Design review: a minibinder for an ImmA/IrrE family metallo-endopeptidase

Target, from the Bacillus cereus group: MENLISKYTPTHFEQMISDKFLENGILTLRDMDIDIIAAAFNIEIYYDTFTNSFVDERNGTAIIVLSNNDSVIETKEKFHHELIHILFHKGDQRSMCESMKAQQERDVNTWLPYSMMPLHMLRHFAINDDDILEEACYWFNVDKKFAWDRINKIYQQVHYQISGVI

Starting binder, 70 residues: MPNLKTPQDAVDYLASQGIDATVDDDPDDEYVTITADNGDRGRAYRDDADLPGALAVVALILVMLARRRQ

This is the structural model for those sequences.
Amino acid sequence: MENLISKYTPTHFEQMISDKFLENGILTLRDMDIDIIAAAFNIEIYYDTFTNSFVDERNGTAIIVLSNNDSVIETKEKFHHELIHILFHKGDQRSMCESMKAQQERDVNTWLPYSMMPLHMLRHFAINDDDILEEACYWFNVDKKFAWDRINKIYQQVHYQISGVI
Amino acid sequence: MPNLKTPQDAVDYLASQGIDATVDDDPDDEYVTITADNGDRGRAYRDDADLPGALAVVALILVMLARRRQ
């Protein structure tokens, strides 16, 4: 069965983020657990009741502080928001991503879908799966609109319409 | 937990703990950033409903990291 991305041409950033995950052992859908991702990137997670913050450390260790009061969906979004900054911010990775950093620092929301629903993880989904949105919401901890916005952009490029397939 | 009201209060708290730091509080940035002299850096969201609390957490983590290195 053809997978979701078999005929898809990814953007540069989409591929870069997926390659970063692959290089650090984030390989299967079960690896999308934020504790597994954090360990892979040498990130410590702390929880606090009423605040969201993080501390970046130059020696390759970073800290993300998440809220105990956030939903699972909000927690995943905030984790990936900070992860993007840790991987591509000015201090430690500046020379490698300078042009992308200058373009993307004002619009982390453009990169958020690529981190939360990485390209290489989407290969595990069949293109004709009637339950694709429900499965994406389950595995990636995103709401249905978020999953639809990402999957529909892929369908549009490959001239695939969800209503036209079934 | 230190009683901090402003980003400068966080820097003053860190100095009381033996850690020299600077603050970057640019209103165009999504973060208020505190950078310790050892290069460690903490960020708190500018629009956090409890920014003083977030800054206190950043300061405490910066102290913890400095003590780990010594």

The site spans a target sheet, including Tyr46, Phe54, Val55, Ile63 and Val65, and a helix bearing His81, Glu82 and His85. The binder's third strand pairs with the sheet through backbone hydrogen bonds, from binder Arg41 to target Asp56 and from binder Arg43 to target Phe54. Its second helix lies against the sheet, while its Glu30, Tyr31 and Tyr45 reach the target helix. All structures here are computed models, and all outcomes are predictions drawn from them.

Candidate 1. The binder with Arg41→Asn and Gly42→Ile should bind less avidly than the starting design. Both positions lie in the third strand, where Arg41 pairs with target Asp56 and Gly42 only grazes target Phe54 and Val55. The variant has no reliable pose. A branched side chain may crowd the paired strands, but the two swaps cannot be judged separately.

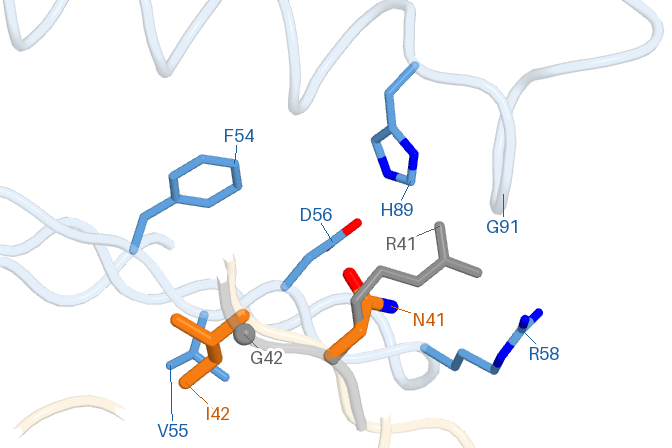
Arg41→Asn and Gly42→Ile laid onto the earlier pose near target Phe54, Val55 and Asp56, with old side chains gray, new ones orange and target residues blue. Dashes in these pictures mark polar contacts in a single prediction; a bond that most other predictions lack is treated as absent in the text.

Candidate 2. The affinity of the Thr35→Asp, Tyr45→Arg variant probably rises above that of the starting design. In the third strand, Arg45 keeps the tyrosine's packing on target Asn52, turns its hydrogen bond to target Glu82 into a salt bridge, and hydrogen-bonds to target His81. Second-strand position 35, previously without a steady contact, just brushes target Arg94. Binder Met64 also gains packing on target Tyr46. Neither swap is tested alone, and both enter the working design.

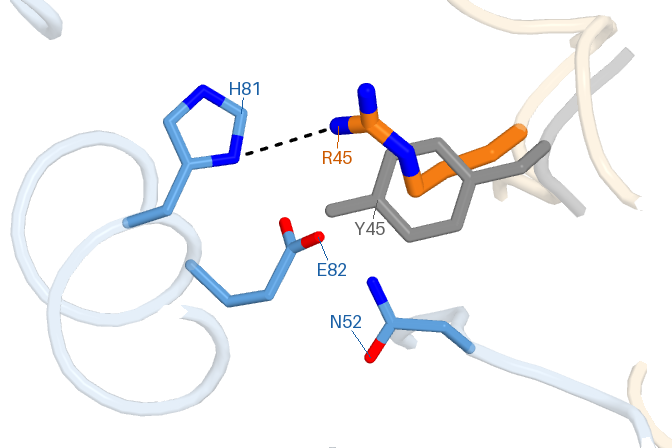
Tyr45→Arg with target Asn52, His81 and Glu82.

Candidate 3. My read on Thr22→Asp with Arg69→Trp is a probable loss in affinity against the working design. In the first strand, Asp22 makes a salt bridge to target Arg94 where threonine had no steady partner. At the end of the second helix, Trp69 gives up the salt bridge to target Glu57 for a hydrogen bond to target Asp56 and packing on Asn59. Binder Ile61 also leaves target Ile63. These losses may outweigh the gains, and both swaps are dropped.

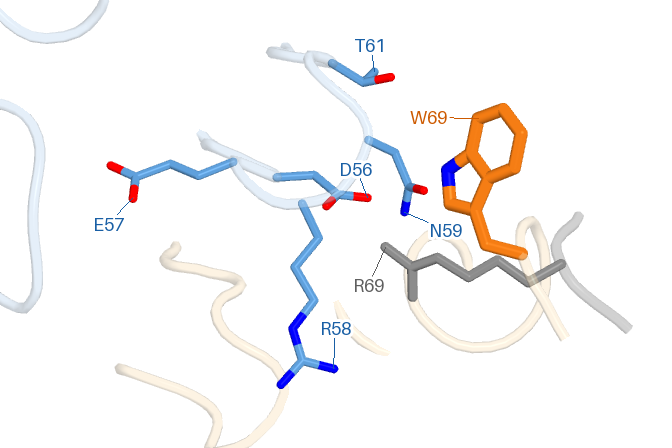
Arg69→Trp with target Asp56, Glu57 and Asn59.

Candidate 4. With Arg43→Tyr, the binder likely ranks above the working design. This third-strand residue retains its backbone hydrogen bond and packing with target Phe54, and now packs on target Asp56 too. A flat ring plausibly covers this face of the sheet better than a flexible, charged chain. Tyr43 is carried forward.

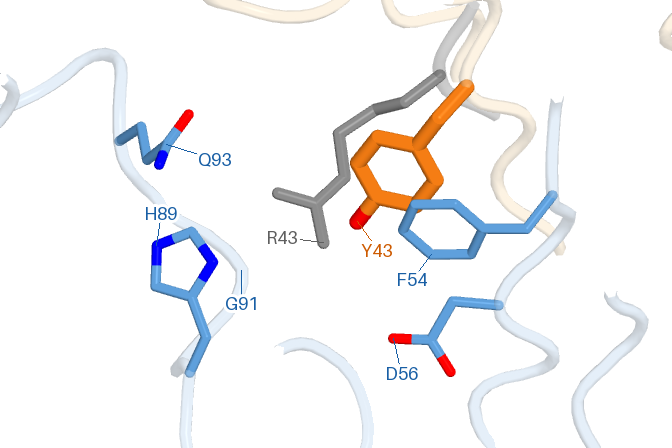
Arg43→Tyr with target Phe54 and Asp56.

Candidate 5. The binder with Val58→Ala should bind far less avidly than the working design. Val58, in the second helix, only skims target Ser53, and alanine has no steady contact. So small a change at the interface does not explain the drop, though valine may help seat the helix against the binder's own sheet. Val58 stays.

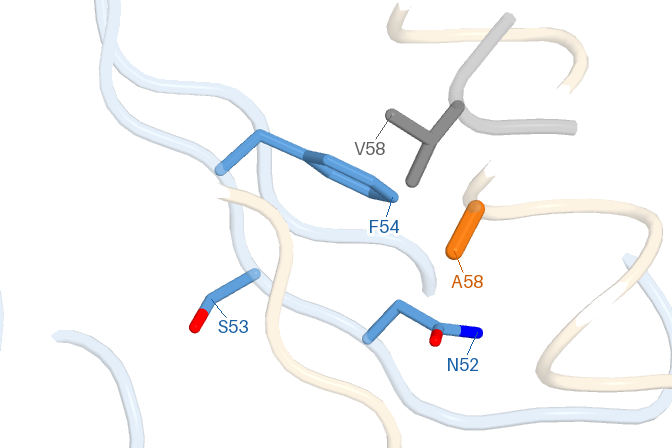
Val58→Ala with target Asn52, Ser53 and Phe54.

Candidate 6. The affinity of the Glu30→Lys, Arg68→Tyr variant probably sinks far below that of the working design. Glu30, in a binder loop, sits against the like-charged target Glu105, so lysine looks attractive on charge alone. Tyrosine, however, cannot reproduce the salt bridge from second-helix Arg68 to target Glu44, and that arginine also hydrogen-bonds to target Tyr46. No dependable pose emerges, either swap could be responsible, and neither is kept.

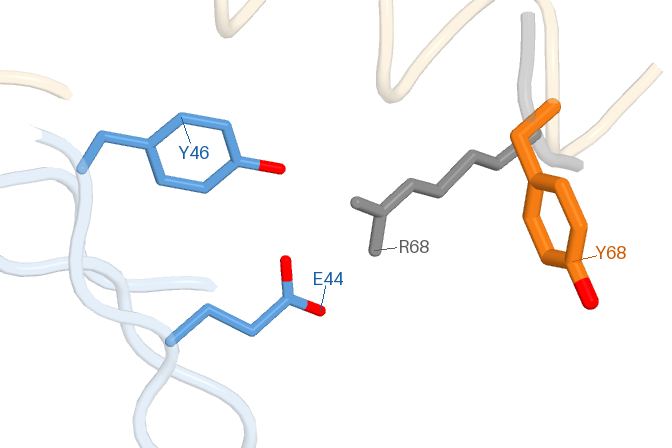
Arg68→Tyr laid onto the earlier pose, with target Glu44 and Tyr46.

Candidate 7. For Tyr43→Thr, I expect a large loss in affinity. Tyrosine pairs with target Phe54 and packs across both it and Asp56, whereas threonine leaves the model without a settled pose. Threonine generally suits strands, but it is probably too short to cover the surface that tyrosine or the original arginine reaches. Tyr43 stays.

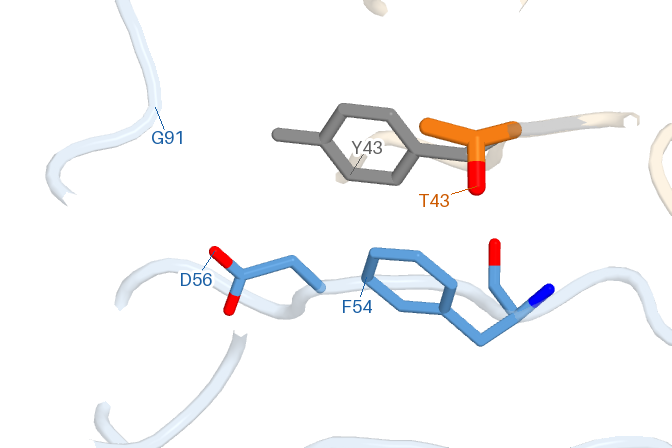
Tyr43→Thr laid onto the earlier pose, with target Phe54 and Asp56.

Candidate 8. With Leu65→Arg, the binder likely ranks far below the working design. This second-helix leucine packs on target Glu57 and Ile63. Arginine still touches Ile63, forms a salt bridge with Glu57 and hydrogen-bonds to the backbone of target Thr61. Meanwhile, binder Arg68 loses its salt bridge to target Glu44, and binder Val57 leaves target Asp48. A charge beside this hydrophobic patch seems to unsettle the helix, and the swap is dropped.

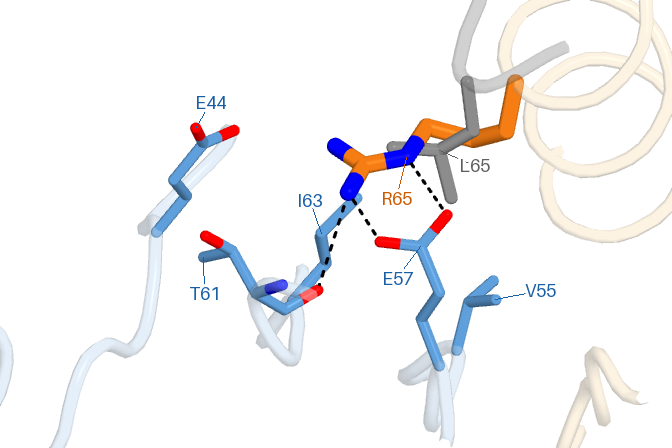
Leu65→Arg with target Glu57, Thr61 and Ile63.

Candidate 9. The binder with Gly42→Tyr should bind much less avidly than the working design. Glycine makes only glancing contact with target Phe54 and Val55, and with a ring in its place the complex cannot be modelled with confidence. Slight contact need not mean spare room: between two residues that pair with the target backbone, there may be no space for a side chain. Gly42 stays.

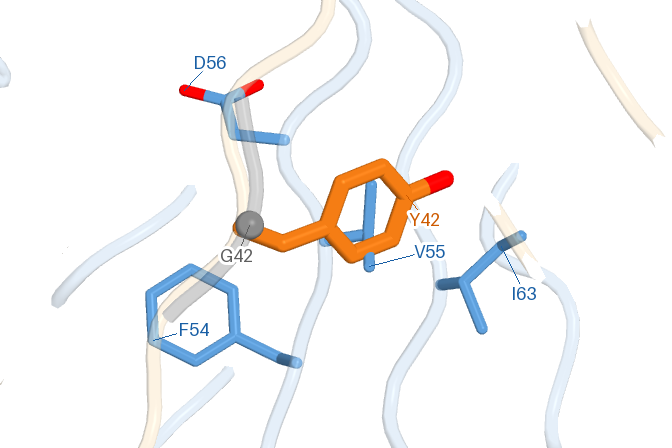
Gly42→Tyr laid onto the earlier pose, with target Phe54, Val55, Asp56 and Ile63.

Candidate 10. The Tyr31→Val variant's affinity probably falls well below that of the working design. From the second strand, Tyr31 packs on target Phe54, Glu82 and His85 and hydrogen-bonds to Glu82, linking the sheet and helix of the site. Valine has neither the reach nor the hydroxyl, which likely explains why no convincing pose remains. Tyr31 stays.

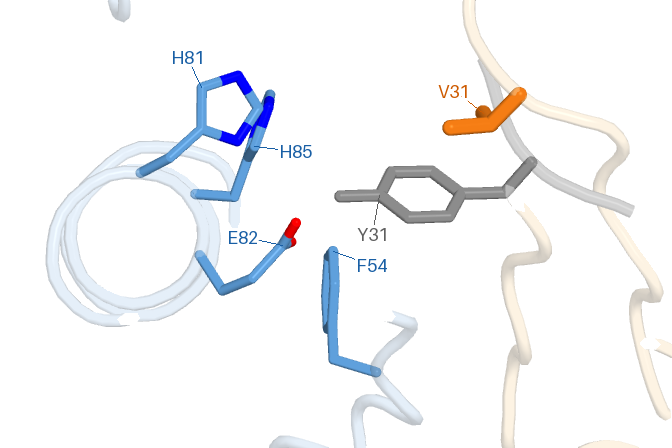
Tyr31→Val with target Phe54, Glu82 and His85.

Candidate 11. My read on Glu30→Asp is a probable large loss in affinity. Both acids pack on target Glu105 and hold a negative charge close to it, so the contacts do not account for the difference. The shorter chain might reach the nearby target histidines less well, but that is conjecture. Glu30 stays.

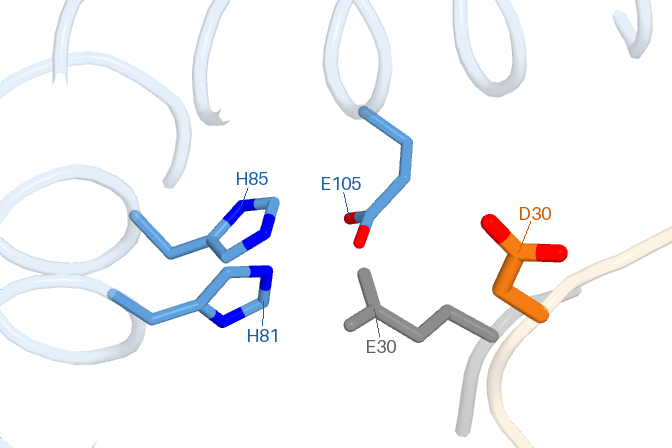
Glu30→Asp with target His81, His85 and Glu105.

Candidate 12. With Gly42→Asp, the binder likely ranks far beneath the working design. Glycine's light touch on target Phe54 and Val55 again gives way to an unresolved pose. Burying a carboxylate would be costly, but isoleucine and tyrosine variants also lose the pose, so crowding is the simpler shared explanation. The swap is dropped.

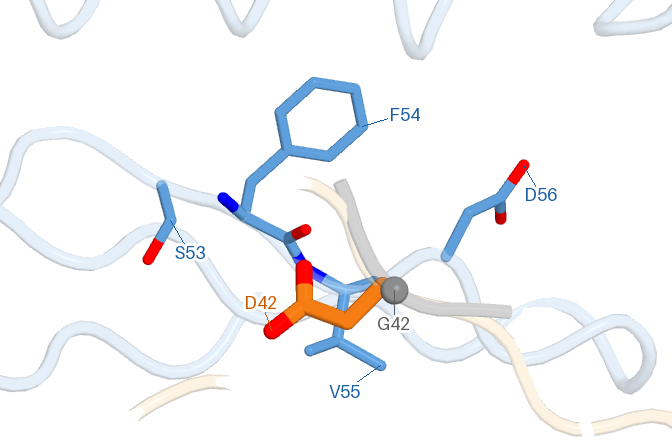
Gly42→Asp laid onto the earlier pose, with target Ser53, Phe54, Val55 and Asp56.

Candidate 13. The binder with Tyr43→Met should bind less avidly than the working design. Methionine packs on target Val55 instead of Phe54 and Asp56, and the backbone hydrogen bonds at binder positions 41 and 43 both disappear. Binder Tyr31 also leaves target Phe54. Binder Arg41 gains a salt bridge to target Glu57, apparently too little to offset the lost strand pairing. Tyr43 stays.

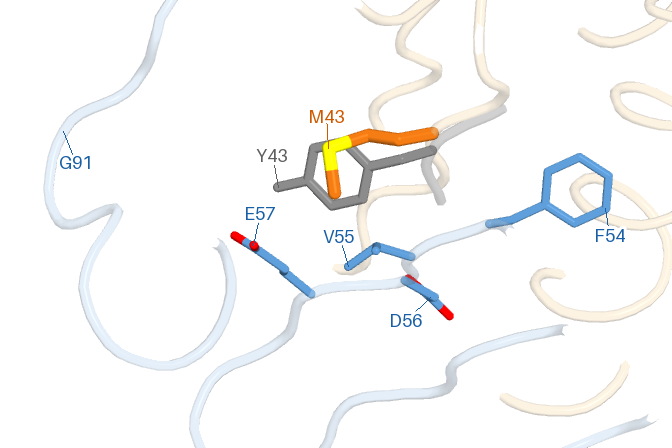
Tyr43→Met with target Phe54, Val55 and Asp56.

Candidate 14. The Leu65→Phe variant's affinity probably climbs above that of the working design. Phenylalanine keeps leucine's packing on target Glu57 and Ile63 and extends it to Val55 and Asp56. Binder Val58 now packs on target Val55 as well, and binder Arg41 on target Asp92, although binder Arg45 loses its salt bridge to target Glu82. A larger uncharged side chain appears to fill this patch better. Phe65 is carried forward.

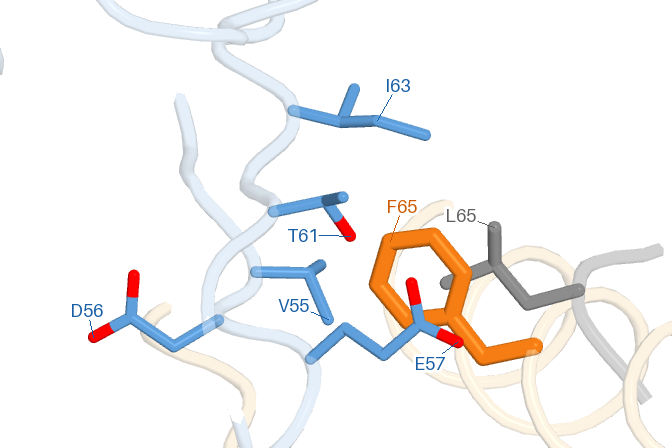
Leu65→Phe with target Val55, Asp56, Glu57 and Ile63.

Candidate 15. For Arg41→Leu with Arg69→Lys, I expect a large loss in affinity. Leu41 preserves the backbone bond to target Asp56 but loses arginine's packing and salt bridge with target Asp92. Lys69 still packs on target Glu57, without the salt bridge. Binder Ile61 leaves target Tyr46, while binder Arg45 regains target Glu82 and loses His81. The lost arginine pairings are a plausible cause, though neither swap is isolated. Both are dropped.

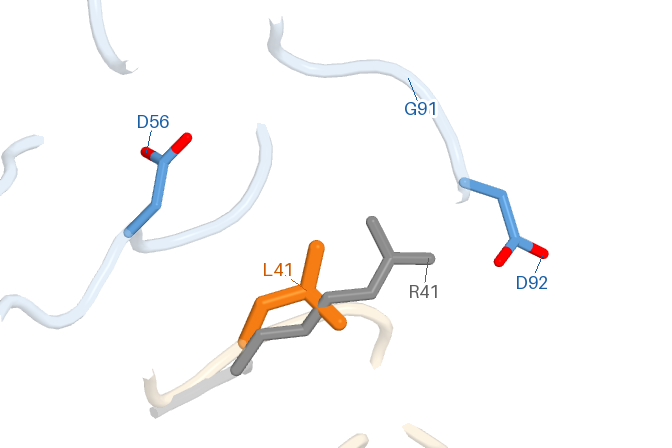
Arg41→Leu with target Asp56, Gly91 and Asp92.

Candidate 16. With Val57→Met, the binder likely ranks above the working design. In the second helix, methionine keeps valine's packing on target Val65 and also reaches target Asp48. Binder Phe65 trades contact with target Asp56 for Ala62, and binder Arg68 loses a salt bridge to target Glu57. The longer nonpolar chain probably fills the edge of the patch more fully. Met57 is carried forward.

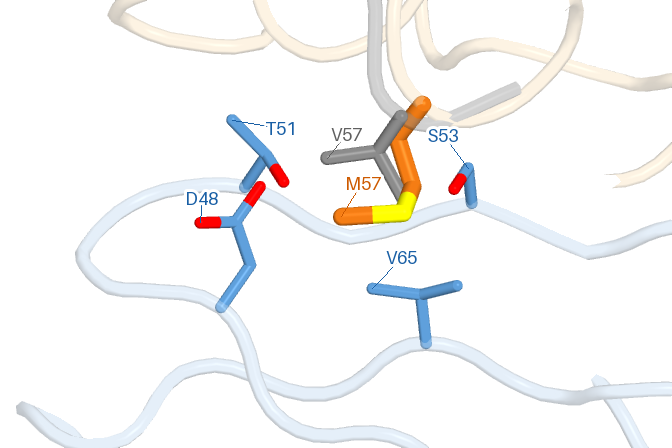
Val57→Met with target Asp48 and Val65.

The best design overall carries Thr35→Asp, Arg43→Tyr, Tyr45→Arg, Val57→Met and Leu65→Phe. It is predicted to bind far better than the starting design, with a confidently modelled interface.

Final binder: MPNLKTPQDAVDYLASQGIDATVDDDPDDEYVTIDADNGDRGYARRDDADLPGALAMVALILVMFARRRQ

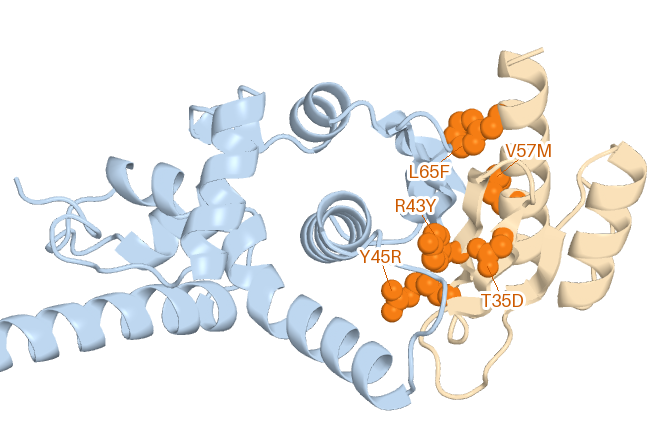
The whole final complex, with the target pale blue, the binder pale orange and the side chains that differ from the start as orange spheres.

The predictions favor a binder that pairs its third strand with target Phe54 and Asp56, with tyrosine at binder position 43 and glycine at 42. They also favor nonpolar helix residues over target Tyr46, Val55, Ile63 and Val65: Phe65 and Met57 are preferred to their smaller predecessors, alongside Val58, Ile61 and Met64. At the target's histidine-bearing helix, binder Tyr31 supplies a ring and a hydroxyl, and binder Glu30 hydrogen-bonds to His81 and His85 in the final model.

Around that core, the favored designs keep arginines at binder positions 41, 45, 68 and 69, the last two pairing with target Glu44 and Glu57, though these are only ever swapped in combination with other changes. The predictions argue against adding a side chain at binder position 42, shortening 30, 31, 43 or 58, using methionine at 43, or placing arginine at 65, even though it gains a salt bridge there.